The target was a polyprenyl synthetase family protein from Micrococcales.

Target sequence: GPQAASDIEAAGLPLGEAFQLRDDVLGVFGDPAVTGKPAGDDLREGKRTVVVARTLALLPDAQGPEATVLVSALGNPHLTETEVARVREVIVASGALDAVEQLITDLAVRGHALLDLADLAEPGRGLLTDLAHAAVDRAA

Starting binder sequence: MIRRLPRTFTFVDPDTGEVTVVPGVVEYDEDDSPAEVAAYNLAVGLEAAREYQRRTGRPATAEGRADGFAQAADVLRELEAQ

The predicted pose of the binder on its target:
Amino acid sequence: GPQAASDIEAAGLPLGEAFQLRDDVLGVFGDPAVTGKPAGDDLREGKRTVVVARTLALLPDAQGPEATVLVSALGNPHLTETEVARVREVIVASGALDAVEQLITDLAVRGHALLDLADLAEPGRGLLTDLAHAAVDRAA
Amino acid sequence: MIRRLPRTFTFVDPDTGEVTVVPGVVEYDEDDSPAEVAAYNLAVGLEAAREYQRRTGRPATAEGRADGFAQAADVLRELEAQ
């Protein structure tokens, strides 16, 4: 019905944001064997994603050694695996990864609640919700 | 009977404004429910976002992905009105 179509449409932005944040996480933390991309590819490209921005905001000293590690890595096309691992450690220790994962969860809960409440016939409802769940939780 | 519904998915590079259009086709059986066809449309839109990333090296924005849900909603409205 018209309300169900509106519920699907309204779920689009919170789920789209969750998908984008998942891409941001995978761009730094993704396993190359699963993503098909080099580890830390977003760092080499200099992408200032939400994960990076939150790390810089949460670090206690913007001029400290941890912030310097992150800022120096951004846009370095020659970043080694050891340097990527160090950046990942900085991001994790700052609490930024946990914060972004919670944000993904909150957005996904909101979007899925709209899809779950939509008055849709099976199996169509299950197909829609399964697609949305898979896209939020993807490793690639 | 199998039906084919041509679709287009539009993605905008947030840095340059460059527009990329990715075509897709929703195939469905005429006996499928409107909700099933809406789900098929969403699946095609999700694949279009992956194709956009393969072509450009950039992930689709939240708005670009939300359009897939808007199209699924439109398909549901159209088929339920018949």

All structures and outcomes were computed rather than measured, so each statement about binding is a prediction drawn from a modeled interface.

## Step 1: T61V, R65E and L76A

The first variant modeled combined T61V, R65E and L76A, and it appeared to impair binding severely. It could not be placed reliably on the target. In the parent sequence, T61 had grazed target Q20, R65 had formed a salt bridge with target D23, and L76 had rested against target A4, A5 and L120. Glutamate might repel D23 and alanine might leave a gap, but the effects could not be separated.

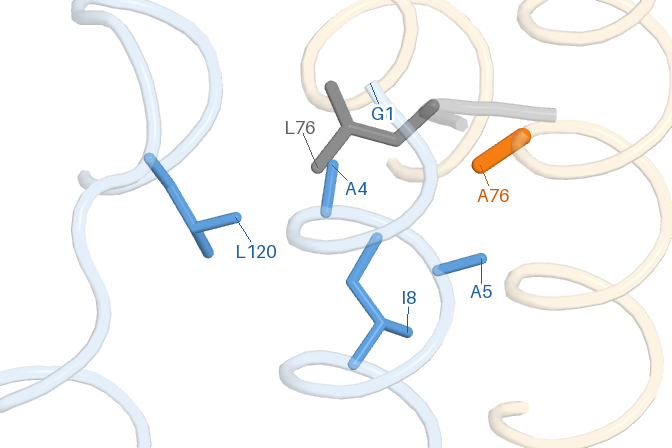
L76A near target A4, A5, I8 and L120, with the old side chain gray, the new one orange and target residues blue. Only one of the repeated predictions is pictured each time, with dashes for its possible hydrogen bonds; the text counts only contacts that most of the models share.

## Step 2: A73S

For A73S, predicted binding was sharply down. In the binder's second helix, serine kept alanine's contacts with target A5, I8 and E9 and added a hydrogen bond to the A5 backbone. The contacts alone did not explain the loss, although a hydroxyl may be costly to bury in this largely nonpolar spot.

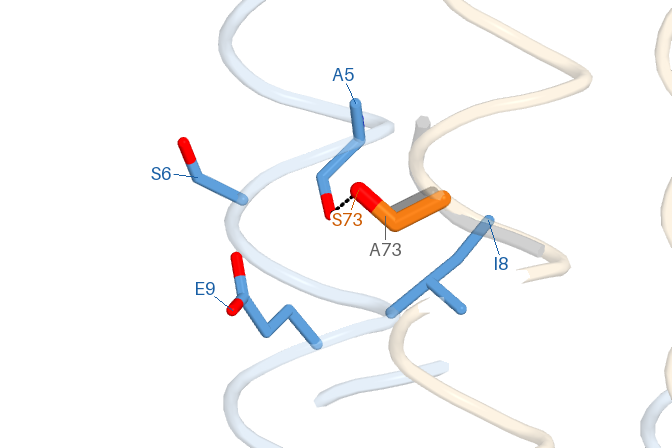
A73S beside target A5, I8 and E9.

## Step 3: R65Y

The R65Y variant was predicted to bind more strongly than the parent sequence and replaced it. Arginine, in the second helix, had paired with target D23 but also lay near the positive target R138. Tyrosine kept the contacts with target G16 and F19 and hydrogen-bonded to D23, as binder Q53 now did too. Its ring probably suited the surface of F19, while its neutral hydroxyl engaged D23 without repelling R138.

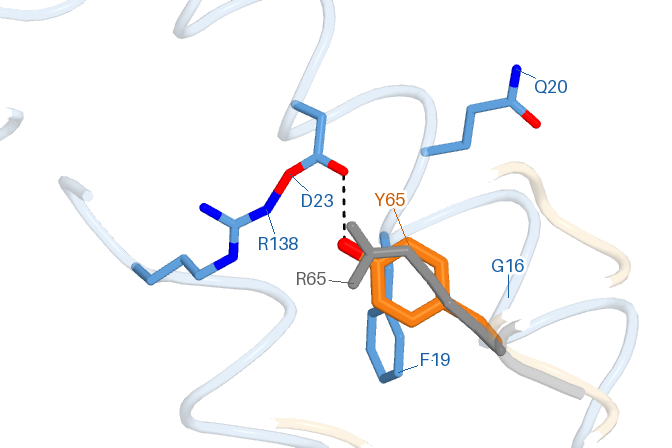
R65Y among target G16, F19, D23 and R138.

## Step 4: A39I, Y40F and P59D

Modeled together, A39I, Y40F and P59D appeared to weaken binding greatly. In the first helix, I39 touched target L127 and L128 as alanine had, while F40 lost tyrosine's faint contact with L127. In the loop between the helices, D59 brought a negative charge near target D23 and D42, and binder Q53 lost its hydrogen bond to D23. Repulsion was a plausible cause, as was crowding by isoleucine.

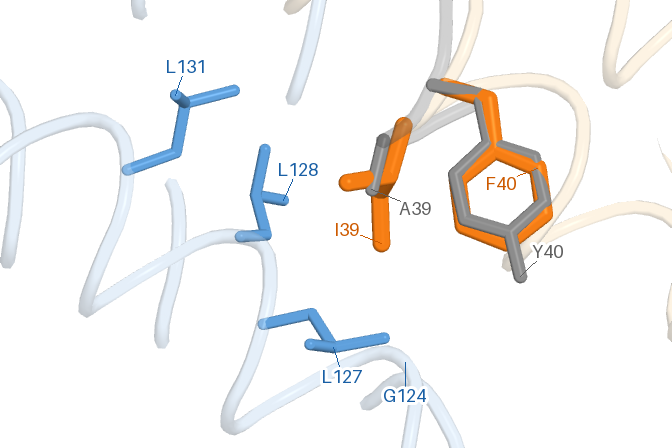
A39I and Y40F opposite target G124, L127, L128 and L131.

## Step 5: A43K

With A43K, predicted binding was essentially flat, and the mutation was not retained. Lysine lay against target L131 just as alanine had. Its methylene groups could presumably cover the leucine while the charged tip remained in solvent.

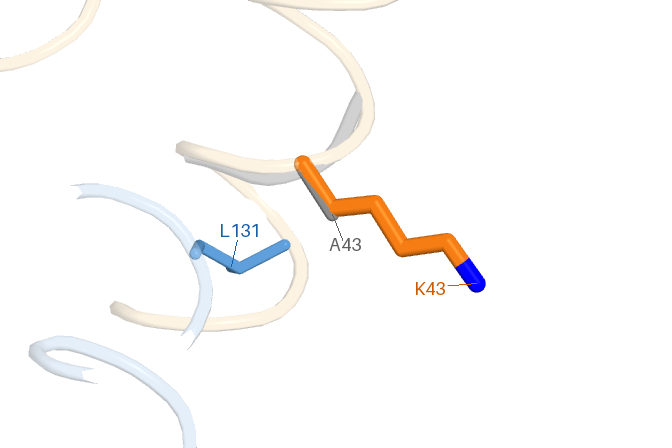
A43K next to target L131.

## Step 6: D15M, R77K and E80Y

The variant carrying D15M, R77K and E80Y had weaker computed binding than the parent sequence. M15 lost aspartate's marginal contact with target K47. Near the end of the second helix, K77 still touched target A5 but lacked arginine's salt bridge to target E9, and Y80 leaned on target G1 without glutamate's backbone hydrogen bond. The loss of these polar interactions may have been responsible.

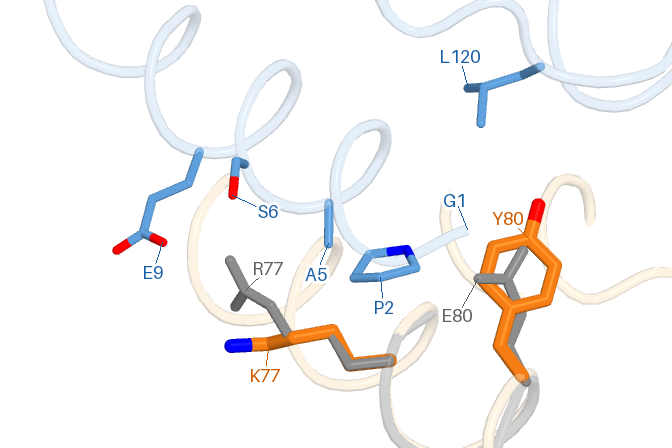
R77K and E80Y near target G1, A5 and E9.

## Step 7: A43K, P59S and G64A

In the model, A43K, P59S and G64A together appeared to enhance binding, and this variant became the parent sequence. K43 stayed against target L131, S59 met target D23 more fully than proline had, and A64, like glycine, had no persistent target contact. Binder R50 gained a salt bridge to D23 as Q53 lost its hydrogen bond there, and binder A62 settled against target Q20.

Since A43K alone had been neutral, the gain probably involved one or both of the other mutations. Serine may have let the loop adjust, and alanine may have stabilized the second helix.

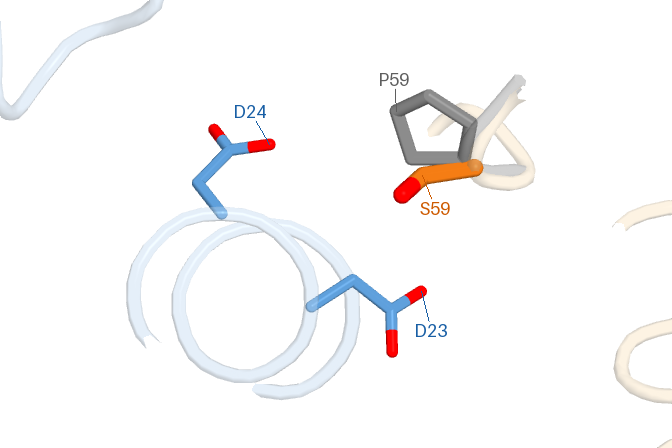
P59S beside target D23 and D24.

## Step 8: E36N

For E36N, predicted binding was down. Early in the first helix, glutamate had lain across target P123 and G124, whereas asparagine hydrogen-bonded to the backbone of target E122. Binder L46 gained contact with target L131, but binder R50 and G57 lost their respective contacts with target R138 and K47. The shorter side chain may have shifted the binder at a cost the new bond did not repay.

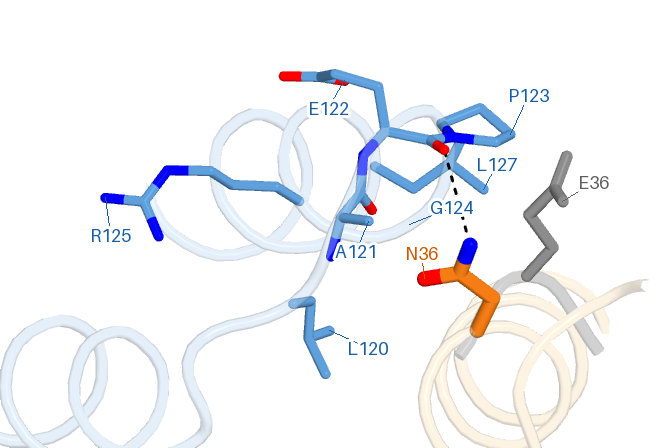
E36N near target E122, P123 and G124.

## Step 9: G57W, A62K and Y65F

The G57W, A62K and Y65F variant was predicted to bind far more weakly than the parent sequence. W57 met target G36, K37 and P38 but lost glycine's backbone hydrogen bond to target K47. K62 added a salt bridge to target E17. F65 reached target L15 and A135 but, having no hydroxyl, no longer bonded to target D23, and binder R50 lost its salt bridge there. Releasing D23 and K47 may have outweighed the new contacts, though no mutation was tested alone.

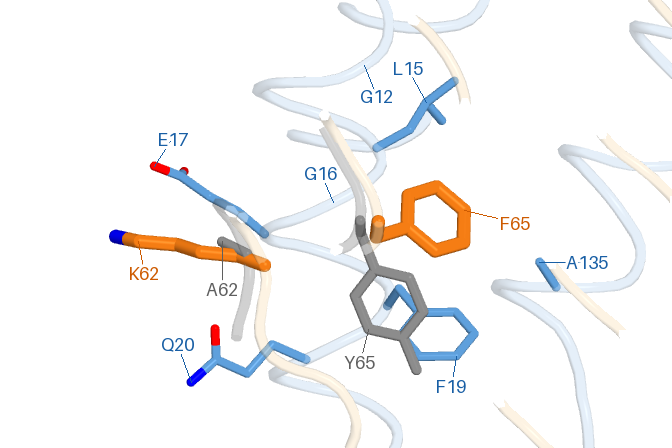
Y65F and A62K facing target L15, G16, E17, F19 and Q20.

## Step 10: E80T

When E80T was modeled, it appeared to leave binding unaffected, and the parent sequence was kept. Threonine gave up glutamate's hydrogen bond to the backbone of target G1. Binder L76 lost contact with target L120, while binder E36 gained contact with target L127. The bond to the target's chain terminus thus seemed dispensable, making it a less likely cause of the decline in step 6.

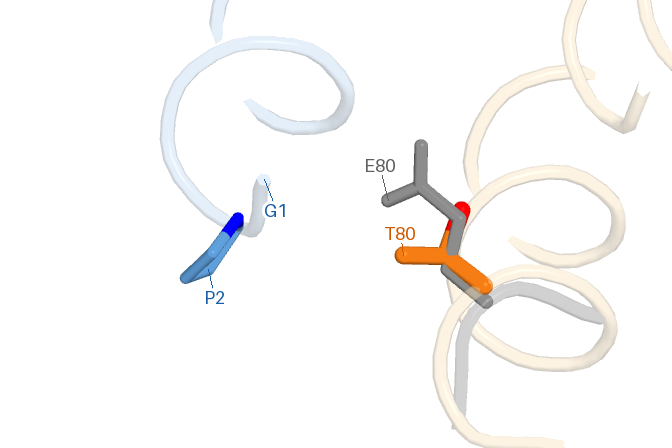
E80T near target G1 and P2.

## Step 11: T61D

Predicted binding was flat for T61D, which was not adopted. Like threonine, aspartate only brushed target Q20 from the loop preceding the second helix, although binder R50 slipped off target R138. The position was probably exposed enough to accept a charge.

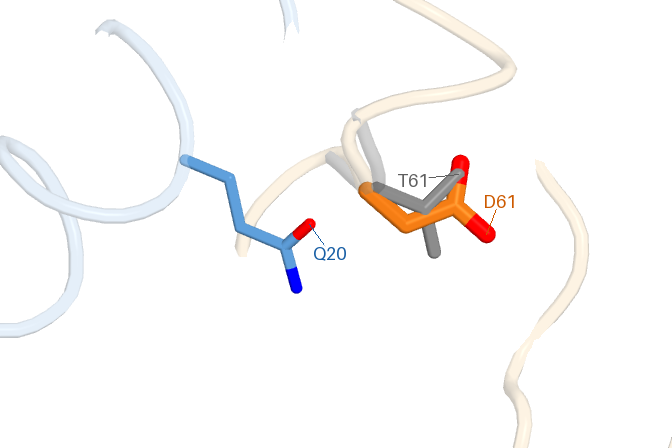
T61D next to target Q20.

## Step 12: A38M, T61D and G68L

The A38M, T61D and G68L variant was computed to bind on par with the parent sequence, which was retained. A38 had grazed target L128, whereas methionine extended to target I8 and L120. D61 remained peripheral, and position 68 still had no lasting target contact. Binder L42, A73 and L76 lost contact with target L128, E9 and L120, respectively, so the added bulk may simply have traded old packing for new.

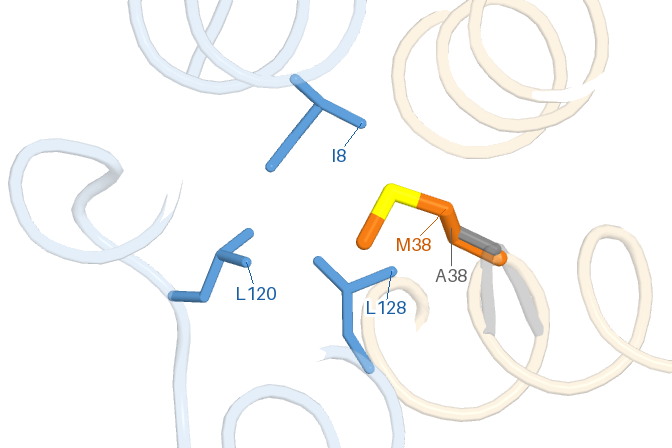
A38M among target I8, L120 and L128.

## Step 13: L42K, Q53H and A72P

Modeled as a set, L42K, Q53H and A72P appeared to damage binding heavily. No dependable bound arrangement emerged. Previously, binder L42 had nestled against target L128 and L131, Q53 had skimmed target K37 and R138, and A72 had grazed target I8. Either a charge among the leucines or a proline disrupting the second helix could have accounted for the result.

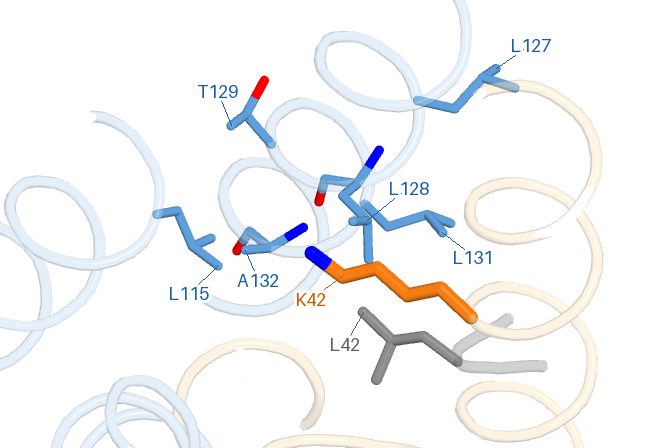
L42K near target L127, L128 and L131, with the variant superimposed on the earlier design's pose.

## Step 14: A66Q

For A66Q, predicted binding was about level, and alanine was kept. It had sat against target G12, whereas glutamine touched the neighboring L13 and hydrogen-bonded to its backbone. Binder A73 lost contact with target E9. The second helix apparently had room here for a longer polar residue, without net benefit.

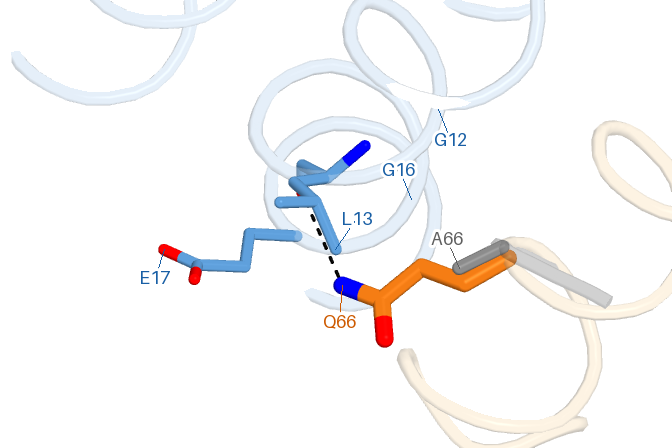
A66Q beside target G12 and L13.

## Step 15: Y65R

The Y65R variant had weaker predicted binding than the parent sequence. Arginine restored its salt bridge to target D23, along with its proximity to the like-charged target R138. Binder S59 gained a hydrogen bond to D23, but binder R50 lost both its salt bridge there and its packing against R138. This reversal supported step 3 and suggested that the two binder arginines competed for one carboxylate.

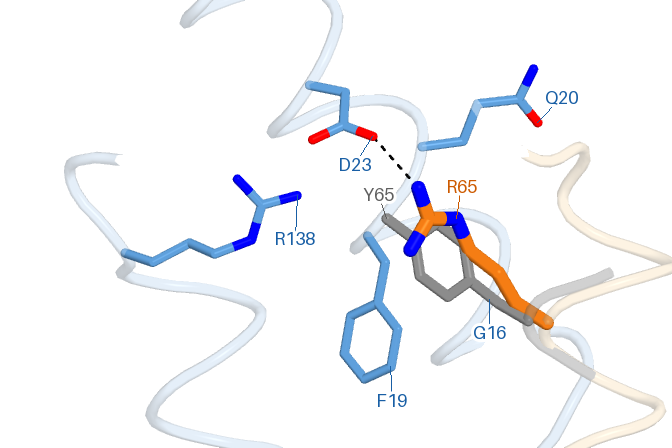
Y65R among target G16, F19, D23 and R138.

## Step 16: A35G, Y65R and E80Q

In combination, A35G, Y65R and E80Q appeared to impair modeled binding. G35 kept only a trace of alanine's contact with target L120 and G124, and Q80 lost the hydrogen bond to target G1. R65 again took over the salt bridge to target D23 from binder R50, and binder A62 lost its packing against target Q20. Y65R alone had caused a comparable decline, so the other mutations could not be assigned a cost.

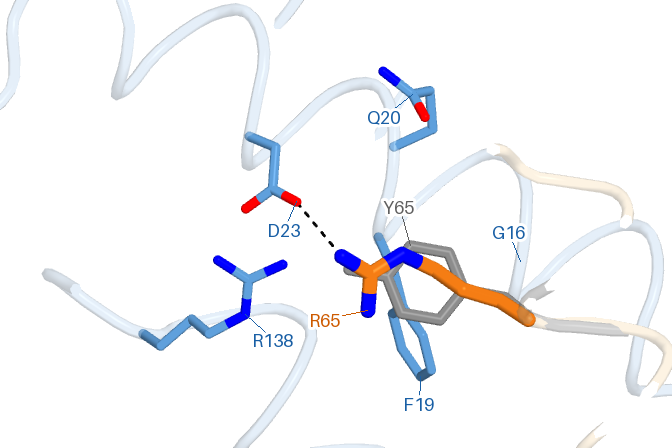
Y65R, from the triple variant, near target F19, Q20, D23 and R138.

## The final design and the target's preferences

The best design arose in step 7 and carried A43K, P59S, G64A and R65Y. It was predicted to bind far better than the starting sequence, with a confidently modeled interface.

Final binder sequence: MIRRLPRTFTFVDPDTGEVTVVPGVVEYDEDDSPAEVAAYNLKVGLEAAREYQRRTGRSATAEAYADGFAQAADVLRELEAQ

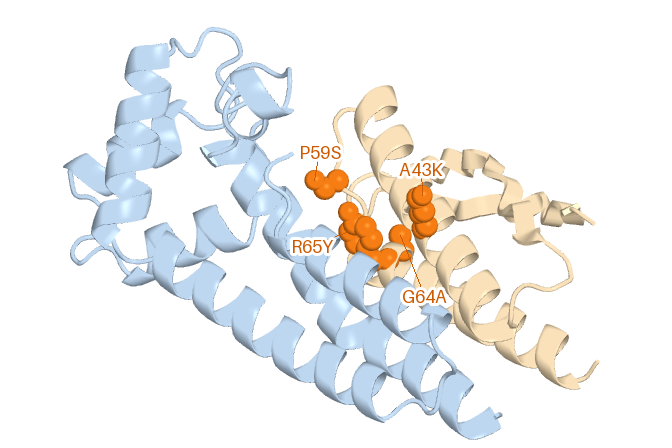
The final complex, with the target pale blue, the binder pale orange and side chains differing from the start as orange spheres.

The predictions favored two binder helices covering a largely nonpolar surface. In the first, A35, E36, A39 and L42 lay along target L120, P123, G124, L128 and L131. In the second, F69 covered target G12, L15 and F19, while A73 and L76 met the target's first helix. Alanine was strongly preferred to serine at binder position 73, and glutamate to asparagine at 36. Binder positions 43, 61, 66 and 80 tolerated substitution without gain.

At the polar edge, the predictions favored tyrosine over arginine at binder position 65, with its ring against target F19 and its hydroxyl on target D23. The best design also had serine at 59, alanine at 64, a salt bridge from R50 to D23, a backbone bond from G57 to target K47 and a salt bridge from R77 to target E9.

Combined mutations gave less certain grounds for avoiding acidic residues near target D23, charge at binder position 42, bulk at 57 and proline within the second helix. Overall, the predictions favored close nonpolar packing and uncharged or complementary partners around D23, and an extra hydrogen bond elsewhere was not enough to improve a design.